# Fitting a nanobody to an excisionase-family protein

The surface this binder covers is a stretch of helices and loops on a Brevibacterium DNA binding domain-containing protein of the excisionase family. The binder is a nanobody with three binding loops, CDR1 to CDR3. Every structure and effect on binding here comes from prediction, so each is a plausible guess rather than a measurement.

Target: MSDSPMRPRAYSTTDAAKYLGISRHTLEAWRVQGRGPAYRRLGTGHAARAMYLVEDLDSWIDSLETVGGGR

Starting binder: QVQLVETGGGLVQAGGSLRLSCAASGSIFSIYAMGWFRQAPGKEREFVATIRWRSGRTYYADSVKGRFTISRDNGKNMVYLQMHSLKPEDTAIYYCAARVLDPETLKTVYRYWGQGTQVTVSS

Structure prediction before any mutation:
Amino acid sequence: MSDSPMRPRAYSTTDAAKYLGISRHTLEAWRVQGRGPAYRRLGTGHAARAMYLVEDLDSWIDSLETVGGGR
Amino acid sequence: QVQLVETGGGLVQAGGSLRLSCAASGSIFSIYAMGWFRQAPGKEREFVATIRWRSGRTYYADSVKGRFTISRDNGKNMVYLQMHSLKPEDTAIYYCAARVLDPETLKTVYRYWGQGTQVTVSS
């Protein structure tokens, strides 16, 4: 069966955290720590906000080590 | 907690087919991927196939590529392993496992495992 072609390309911090199965606070902490998935700042000046591309979320998850190795 | 229950194992002749099912329940939103593993008597457990929970991306061990297909059911917490062209070397207990993120270590781990289902392929 074909996949649905309509899915969000980018998520807010809240929705990215849901996608990853973690709290928003954890994801925000990772940004401060320089850890976690890549994100972009959208908007200009002081209103810039973090947005997470689905491709970057998936790439980051795929890059994580599995305990004991493997997939 | 995530609970996993495998079904669909049995005895089949070489060249035959089986479909294994894995039902997941509990804290399913924490699952990153579901995997199938197998362990033959006297051997180490080995990876068979995995499917990413949200994207549906799949990965397979070289020994099963082209013969096995992992999939998930839309709207259900079910994962399947469709096995074709079965060989006696596929005889094993097959385990379903759930891979979750450990936020403290930034690693993933197959933390939750089913009890397994026996697949026996006679020559």

Numbering runs sequentially along each chain, without an antibody scheme. Mutations are always in the binder, and each trial modifies the running best, initially the starting design.

## The three binding loops

Problem 1. With phenylalanine in place of Tyr32, leucine in place of Thr50, tyrosine in place of Arg99 and isoleucine in place of Val109, is predicted binding tighter or looser?

Solution. Looser. These mutations span all three loops, but neither version docks reliably, so contacts cannot explain the result.

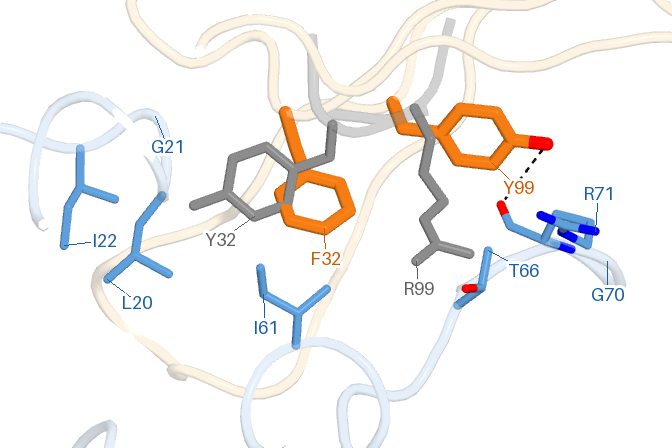
Positions 32 and 99 near target Leu20, Ile61 and Thr66, with old side chains gray, new ones orange and target residues blue. Only one of the repeated predictions is pictured each time, with dashes for its possible hydrogen bonds; the text counts only contacts that most of the models share.

Problem 2. Is valine in place of Ser55, in CDR2, a predicted gain or loss?

Solution. Neither. The hydroxyl gives way to a branched hydrocarbon, the pose remains uncertain, and serine stays.

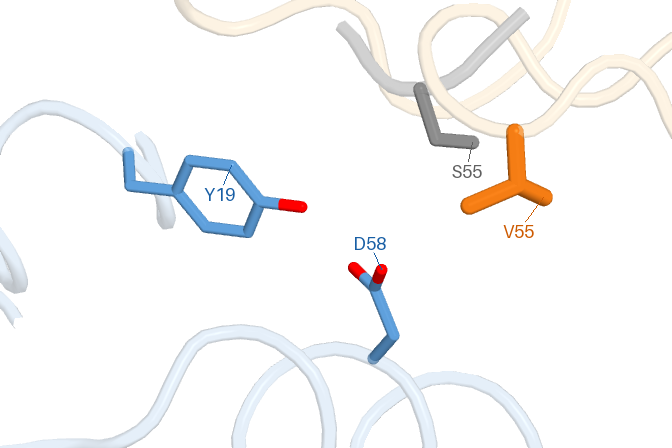
Valine in place of Ser55, with target Tyr19 and Asp58.

Problem 3. Do glycine in place of Ser55, asparagine in place of Leu101 and isoleucine in place of Leu106 raise, lower or preserve predicted binding?

Solution. They lower it. Asparagine makes CDR3 more polar, but no dependable pose reveals the cause.

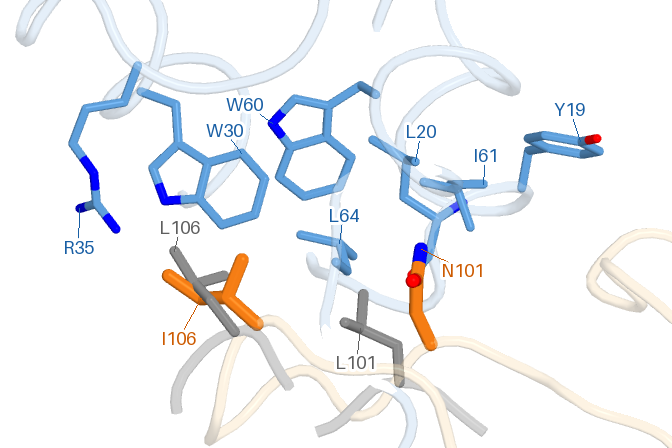
Asn101 and Ile106 near target Leu20, Trp30 and Trp60.

Problem 4. What is the expected effect of serine in place of Tyr110?

Solution. It is expected to diminish binding. CDR3 loses an aromatic ring, though its contacts remain unknown.

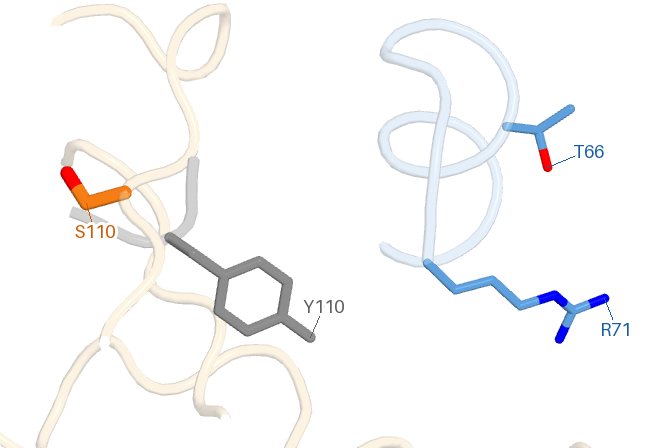
Serine in place of Tyr110, with target Thr66 and Arg71.

Problem 5. Will histidine in place of Ser55 and threonine in place of Val109 let the binder engage more strongly?

Solution. No, about as strongly in the prediction. Docking is still unresolved, and the starting design stays.

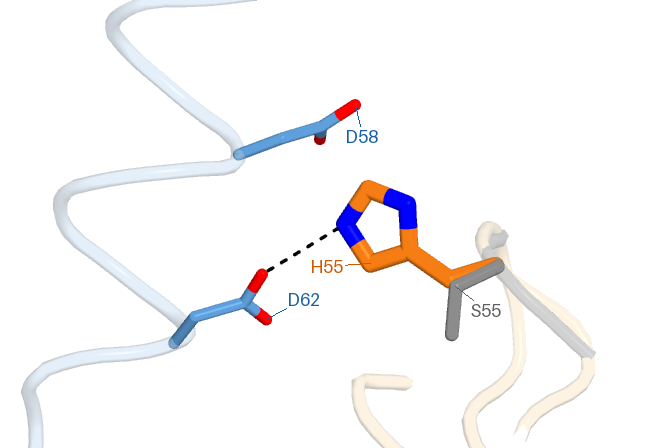
Histidine in place of Ser55 near target Asp58 and Asp62, with the old binder laid onto the new pose.

Problem 6. Assume serine in place of Phe29 and leucine in place of Tyr32, both in CDR1. Is binding predicted to drop?

Solution. No, it is predicted to rise, making this the running best. A credible pose appears: Leu32 rests against target Leu20 and Ile61, while Ser29 grazes target Lys18 and Gly21. Smaller side chains may let CDR1 settle, though their contributions cannot be separated.

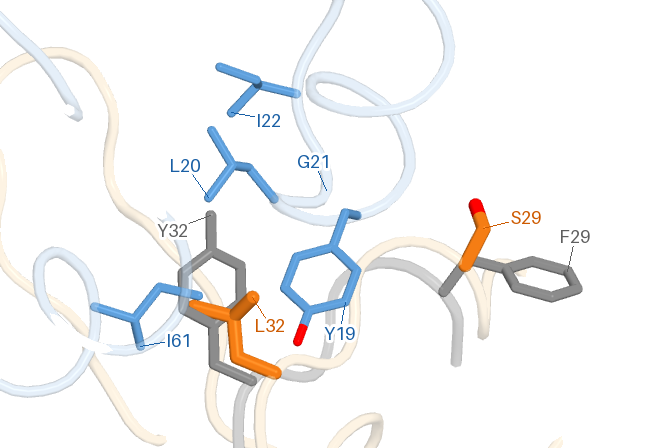
Ser29 and Leu32 near target Leu20, Gly21 and Ile61.

## CDR3 against the helices and tail

Problem 7. Does tyrosine in place of Leu101 make predicted binding tighter or looser?

Solution. Much looser. Leu101 nestles among target Ile22, Trp30 and Trp60, whereas the variant has no reliable pose. The hydroxyl-bearing ring is probably too bulky for this hydrophobic patch.

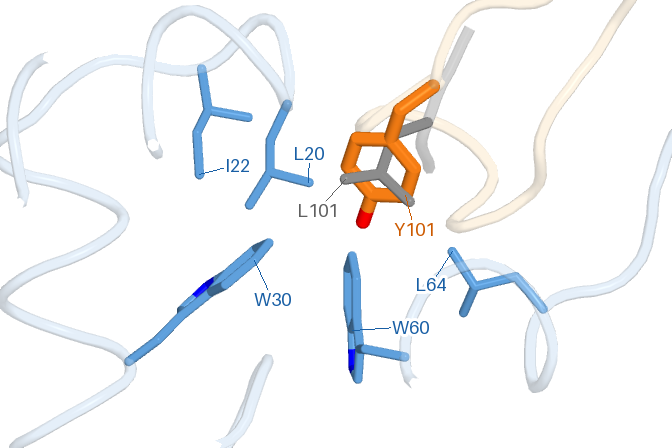
Tyrosine in place of Leu101, with target Ile22, Trp30 and Trp60.

Problem 8. Are asparagine in place of Tyr59 and leucine in place of Tyr110 a predicted gain or loss?

Solution. A loss. Both tyrosines lean on target Arg71, and Tyr110 also touches target Thr66 and hydrogen-bonds to the Arg71 backbone. Asn59 finds no lasting partner, while Leu110 meets target Gly69 and pairs backbones with target Val67. Binder Thr50 and Arg99 also lose Arg71, suggesting a shifted tail.

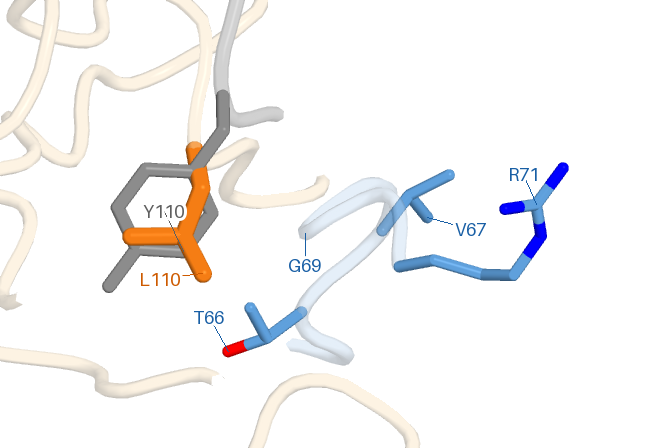
Leucine in place of Tyr110, with target Thr66, Val67, Gly69 and Arg71.

Problem 9. Does isoleucine in place of Leu101 raise, lower or preserve predicted binding?

Solution. It raises it greatly, giving a new running best. The side chain keeps target Trp30 and Trp60 and exchanges Ile22 for Leu20 and Leu64. Binder Arg52 also reaches target Ile61, and binder Glu104 gains a backbone hydrogen bond to target Arg35. Since these side chains are isomers, branching nearer the backbone probably improves the fit.

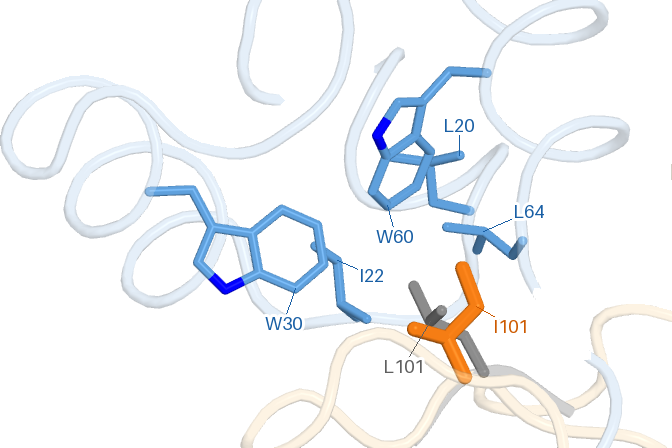
Isoleucine in place of Leu101, with target Leu20, Trp30, Trp60 and Leu64.

## Polar contacts and their hydrophobic neighbours

Problem 10. What is the expected effect of glutamate in place of Ser55 and tyrosine in place of Lys107?

Solution. They are expected to diminish binding sharply. Ser55 only brushes target Arg7 and Tyr19, but Lys107 touches target Val67 and forms a salt bridge with target Glu65. Tyrosine cannot supply that charge, which may be why docking becomes uncertain.

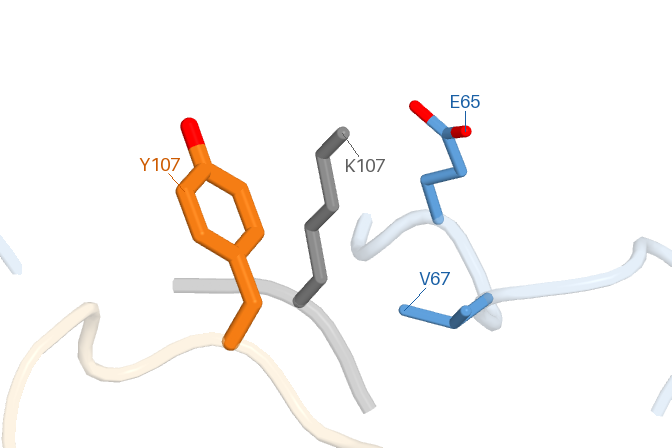
Tyrosine in place of Lys107 near target Glu65 and Val67, laid onto the earlier pose.

Problem 11. Will valine in place of Arg52, tryptophan in place of both Arg54 and Ser55, and lysine in place of Leu106 strengthen engagement?

Solution. No, predicted engagement is far weaker, with no trustworthy pose. In the running best, Arg52 forms salt bridges with target Asp58 and Asp62, Arg54 hydrogen-bonds to the target's Lys18 backbone, and Leu106 lies against target Trp30, Arg35 and Trp60. Lost charge pairing, added bulk or lysine beside that arginine could each contribute.

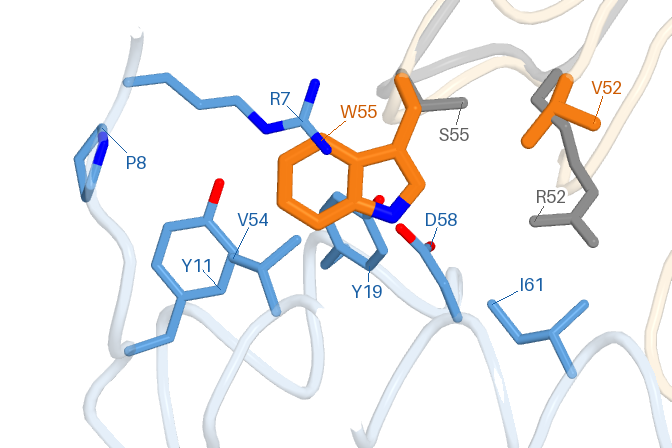
Val52 and Trp55 near target Tyr19, Asp58 and Ile61, laid onto the earlier pose.

Problem 12. Assume phenylalanine in place of Tyr59, glutamate in place of Leu106, glycine in place of Thr108 and arginine in place of Tyr110. Is binding predicted to drop?

Solution. Yes, steeply, and the pose becomes doubtful. Thr108 pairs backbones with target Glu65 and Val67 and hydrogen-bonds to target Thr66. Flexible glycine may loosen that pairing, while glutamate brings charge to the target's tryptophans. The replaced tyrosines both contact target Arg71, so the cause stays open.

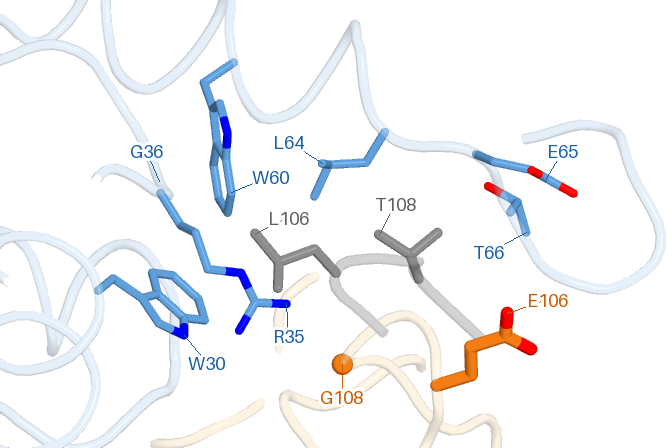
Glu106 and Gly108 near target Trp30, Trp60 and Glu65, laid onto the earlier pose.

Problem 13. With alanine in place of both Ser55 and Thr108, phenylalanine in place of Arg99 and leucine in place of Ile101, is predicted binding tighter or looser?

Solution. Far looser, without dependable docking. The side chains of Arg99 and Thr108 can no longer hydrogen-bond to target Thr66. Reversing trial 9 at position 101 probably costs something too.

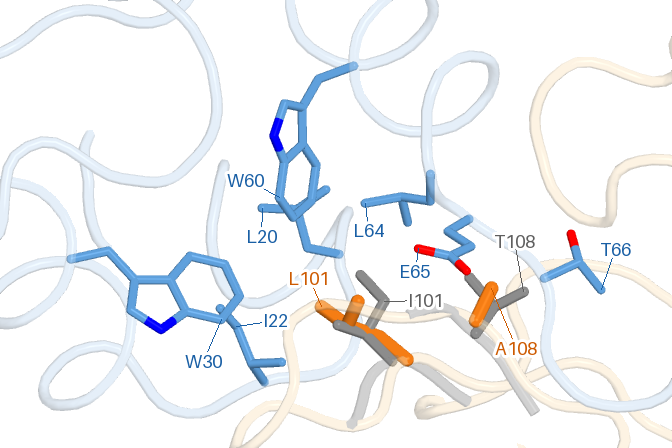
Leu101 and Ala108 near target Trp30, Trp60 and Thr66.

Problem 14. Are glutamine in place of Leu32, isoleucine in place of Arg99, valine in place of Pro103 and phenylalanine in place of Tyr110 a predicted gain or loss?

Solution. A large loss. Gln32 trades target Ile61 for a hydrogen bond to the target's Leu20 backbone, and Ile99 only skims target Thr66. Val103 settles against target Ile22, Thr26 and Trp30, and Phe110 follows the tail's glycines. However, binder Arg52 loses Ile61 and binder Ile101 loses Trp30, so disturbed central packing may outweigh the additions.

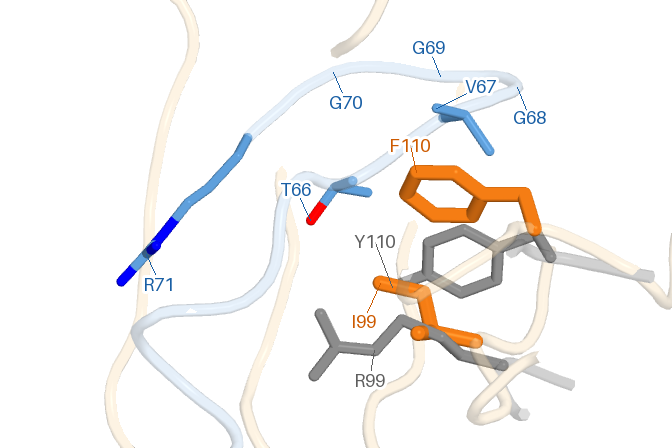
Ile99 and Phe110 beside the target's tail, Thr66 to Arg71.

## The acidic helix and the aromatic patches

Problem 15. Do lysine in place of Ser29 and glutamate in place of Arg57 raise, lower or preserve predicted binding?

Solution. They lower it greatly. Position 29 remains peripheral, but Arg57 loses its salt bridge to target Asp62, and glutamate finds no stable partner. Repulsion from the acidic helix is plausible. Binder Arg52 and Ile101 again lose target Ile61 and Trp30, respectively.

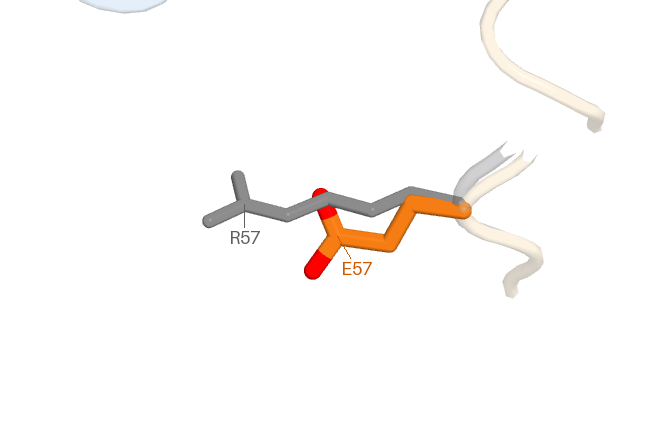
Glutamate in place of Arg57, with the old binder laid onto the new pose and no target residue close enough to draw.

Problem 16. What is the expected effect of proline in place of Arg52, tyrosine in place of Leu106 and histidine in place of Tyr110?

Solution. They are expected to diminish binding severely, and docking is unresolved. Proline cannot form salt bridges with target Asp58 and Asp62, tyrosine may crowd the target's tryptophans, and histidine may not reproduce the tail contacts of Tyr110. None is tested alone.

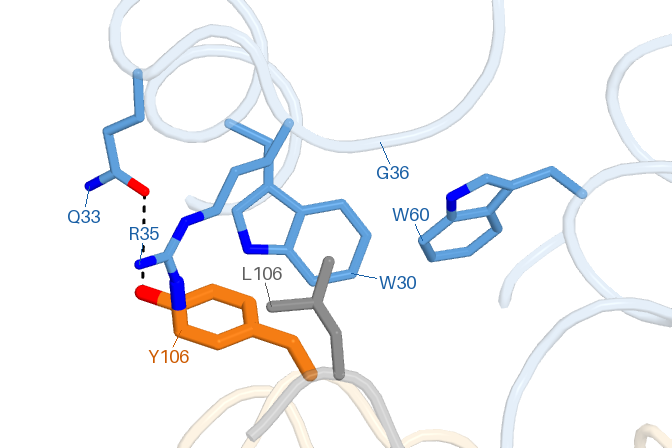
Tyrosine in place of Leu106, with target Trp30, Arg35 and Trp60.

Problem 17. Will valine in place of Arg54, alanine in place of Arg99 and isoleucine in place of Leu106 strengthen engagement?

Solution. Yes, the prediction is stronger, and this becomes the running best. Val54 keeps target Tyr19 but gives up the hydrogen bond to target Lys18, and Ala99 leaves the target's tail. Ile106 retains target Trp30, Arg35 and Trp60. Binder Ser55 closes on Tyr19 and framework Phe47 reaches target Gly70, so snugger packing may offset the lost hydrogen bonds.

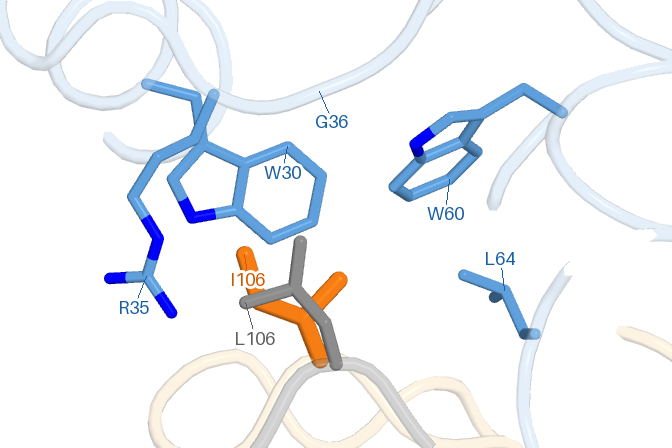
Isoleucine in place of Leu106, with target Trp30, Arg35 and Trp60.

Problem 18. Assume arginine in place of Leu32 and leucine in place of Ile106. Is binding predicted to drop?

Solution. Yes, substantially. Leu106 keeps the same partners, and Arg32 retains target Ile61 while hydrogen-bonding to the target's Tyr19 backbone. Yet binder Arg52 loses Ile61 and its salt bridge to target Asp62, and binder Val54 leaves Tyr19. The long, charged arginine may displace CDR2, although the reversion could also matter.

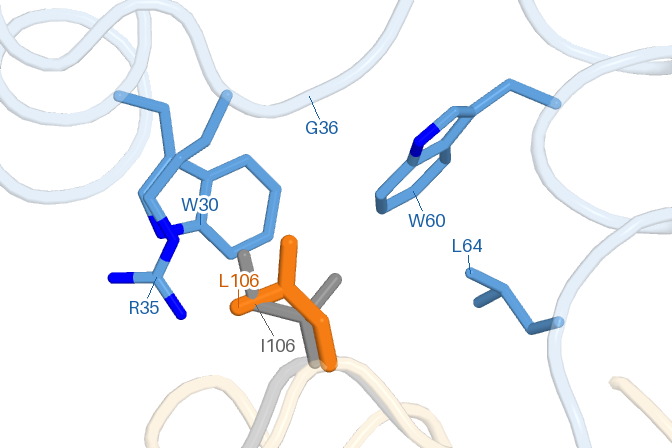
Leucine in place of Ile106, with target Trp30, Arg35 and Trp60.

Problem 19. With isoleucine in place of Val54, alanine in place of Ser55, tyrosine in place of Arg57 and phenylalanine in place of Tyr110, is predicted binding tighter or looser?

Solution. Tighter, so these mutations are kept. Ile54 and Ala55 stay against target Tyr19. Tyr57 replaces salt bridges with a hydrogen bond to target Asp58, and binder Arg52 shifts from target Asp62 to Asp58 and Tyr19. Phe110 leaves target Arg71 for Gly68 and Gly69, pairing backbones with Val67. The credit belongs to the group.

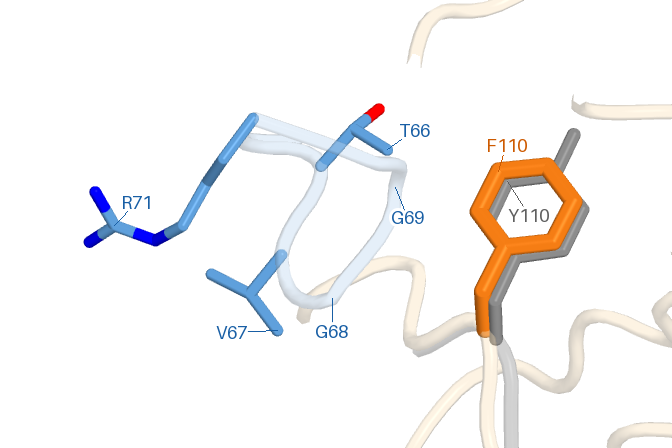
Phenylalanine in place of Tyr110, with target Thr66, Val67, Gly68 and Gly69.

## The whole interface

The overall best combines trials 6, 9, 17 and 19. It docks confidently and is predicted to bind far better than the start.

Final binder: QVQLVETGGGLVQAGGSLRLSCAASGSISSILAMGWFRQAPGKEREFVATIRWIAGYTYYADSVKGRFTISRDNGKNMVYLQMHSLKPEDTAIYYCAAAVIDPETIKTVFRYWGQGTQVTVSS

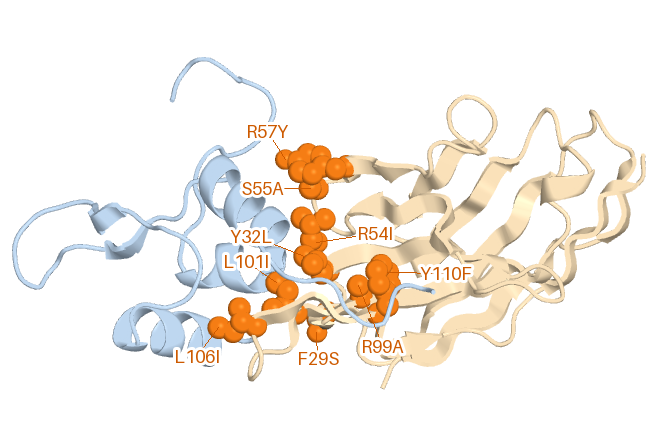
The final complex, with the target pale blue, the binder pale orange and side chains differing from the start as orange spheres.

The predictions favor medium-sized aliphatic side chains at the centre: binder Ile101 against target Leu20, Trp60 and Leu64, binder Ile106 against target Trp30, Arg35 and Trp60, and binder Leu32 against target Ile61. Only the preference at 101 is shown by single mutations.

Around this core, they favor nonpolar residues at binder 54 and 55 on target Tyr19, binder Arg52 and Tyr57 at target Asp58, and binder Lys107 opposite target Glu65. Binder Thr108 and Phe110 pair backbones with the target's tail, supported by Val109 and framework Phe37.

The predictions disfavor tyrosine at binder 101. On the weaker evidence of combined mutations, they also discourage charged or aromatic residues at 106, glutamine or arginine at 32, glutamate at 57, and replacing Arg52, Lys107 or Thr108.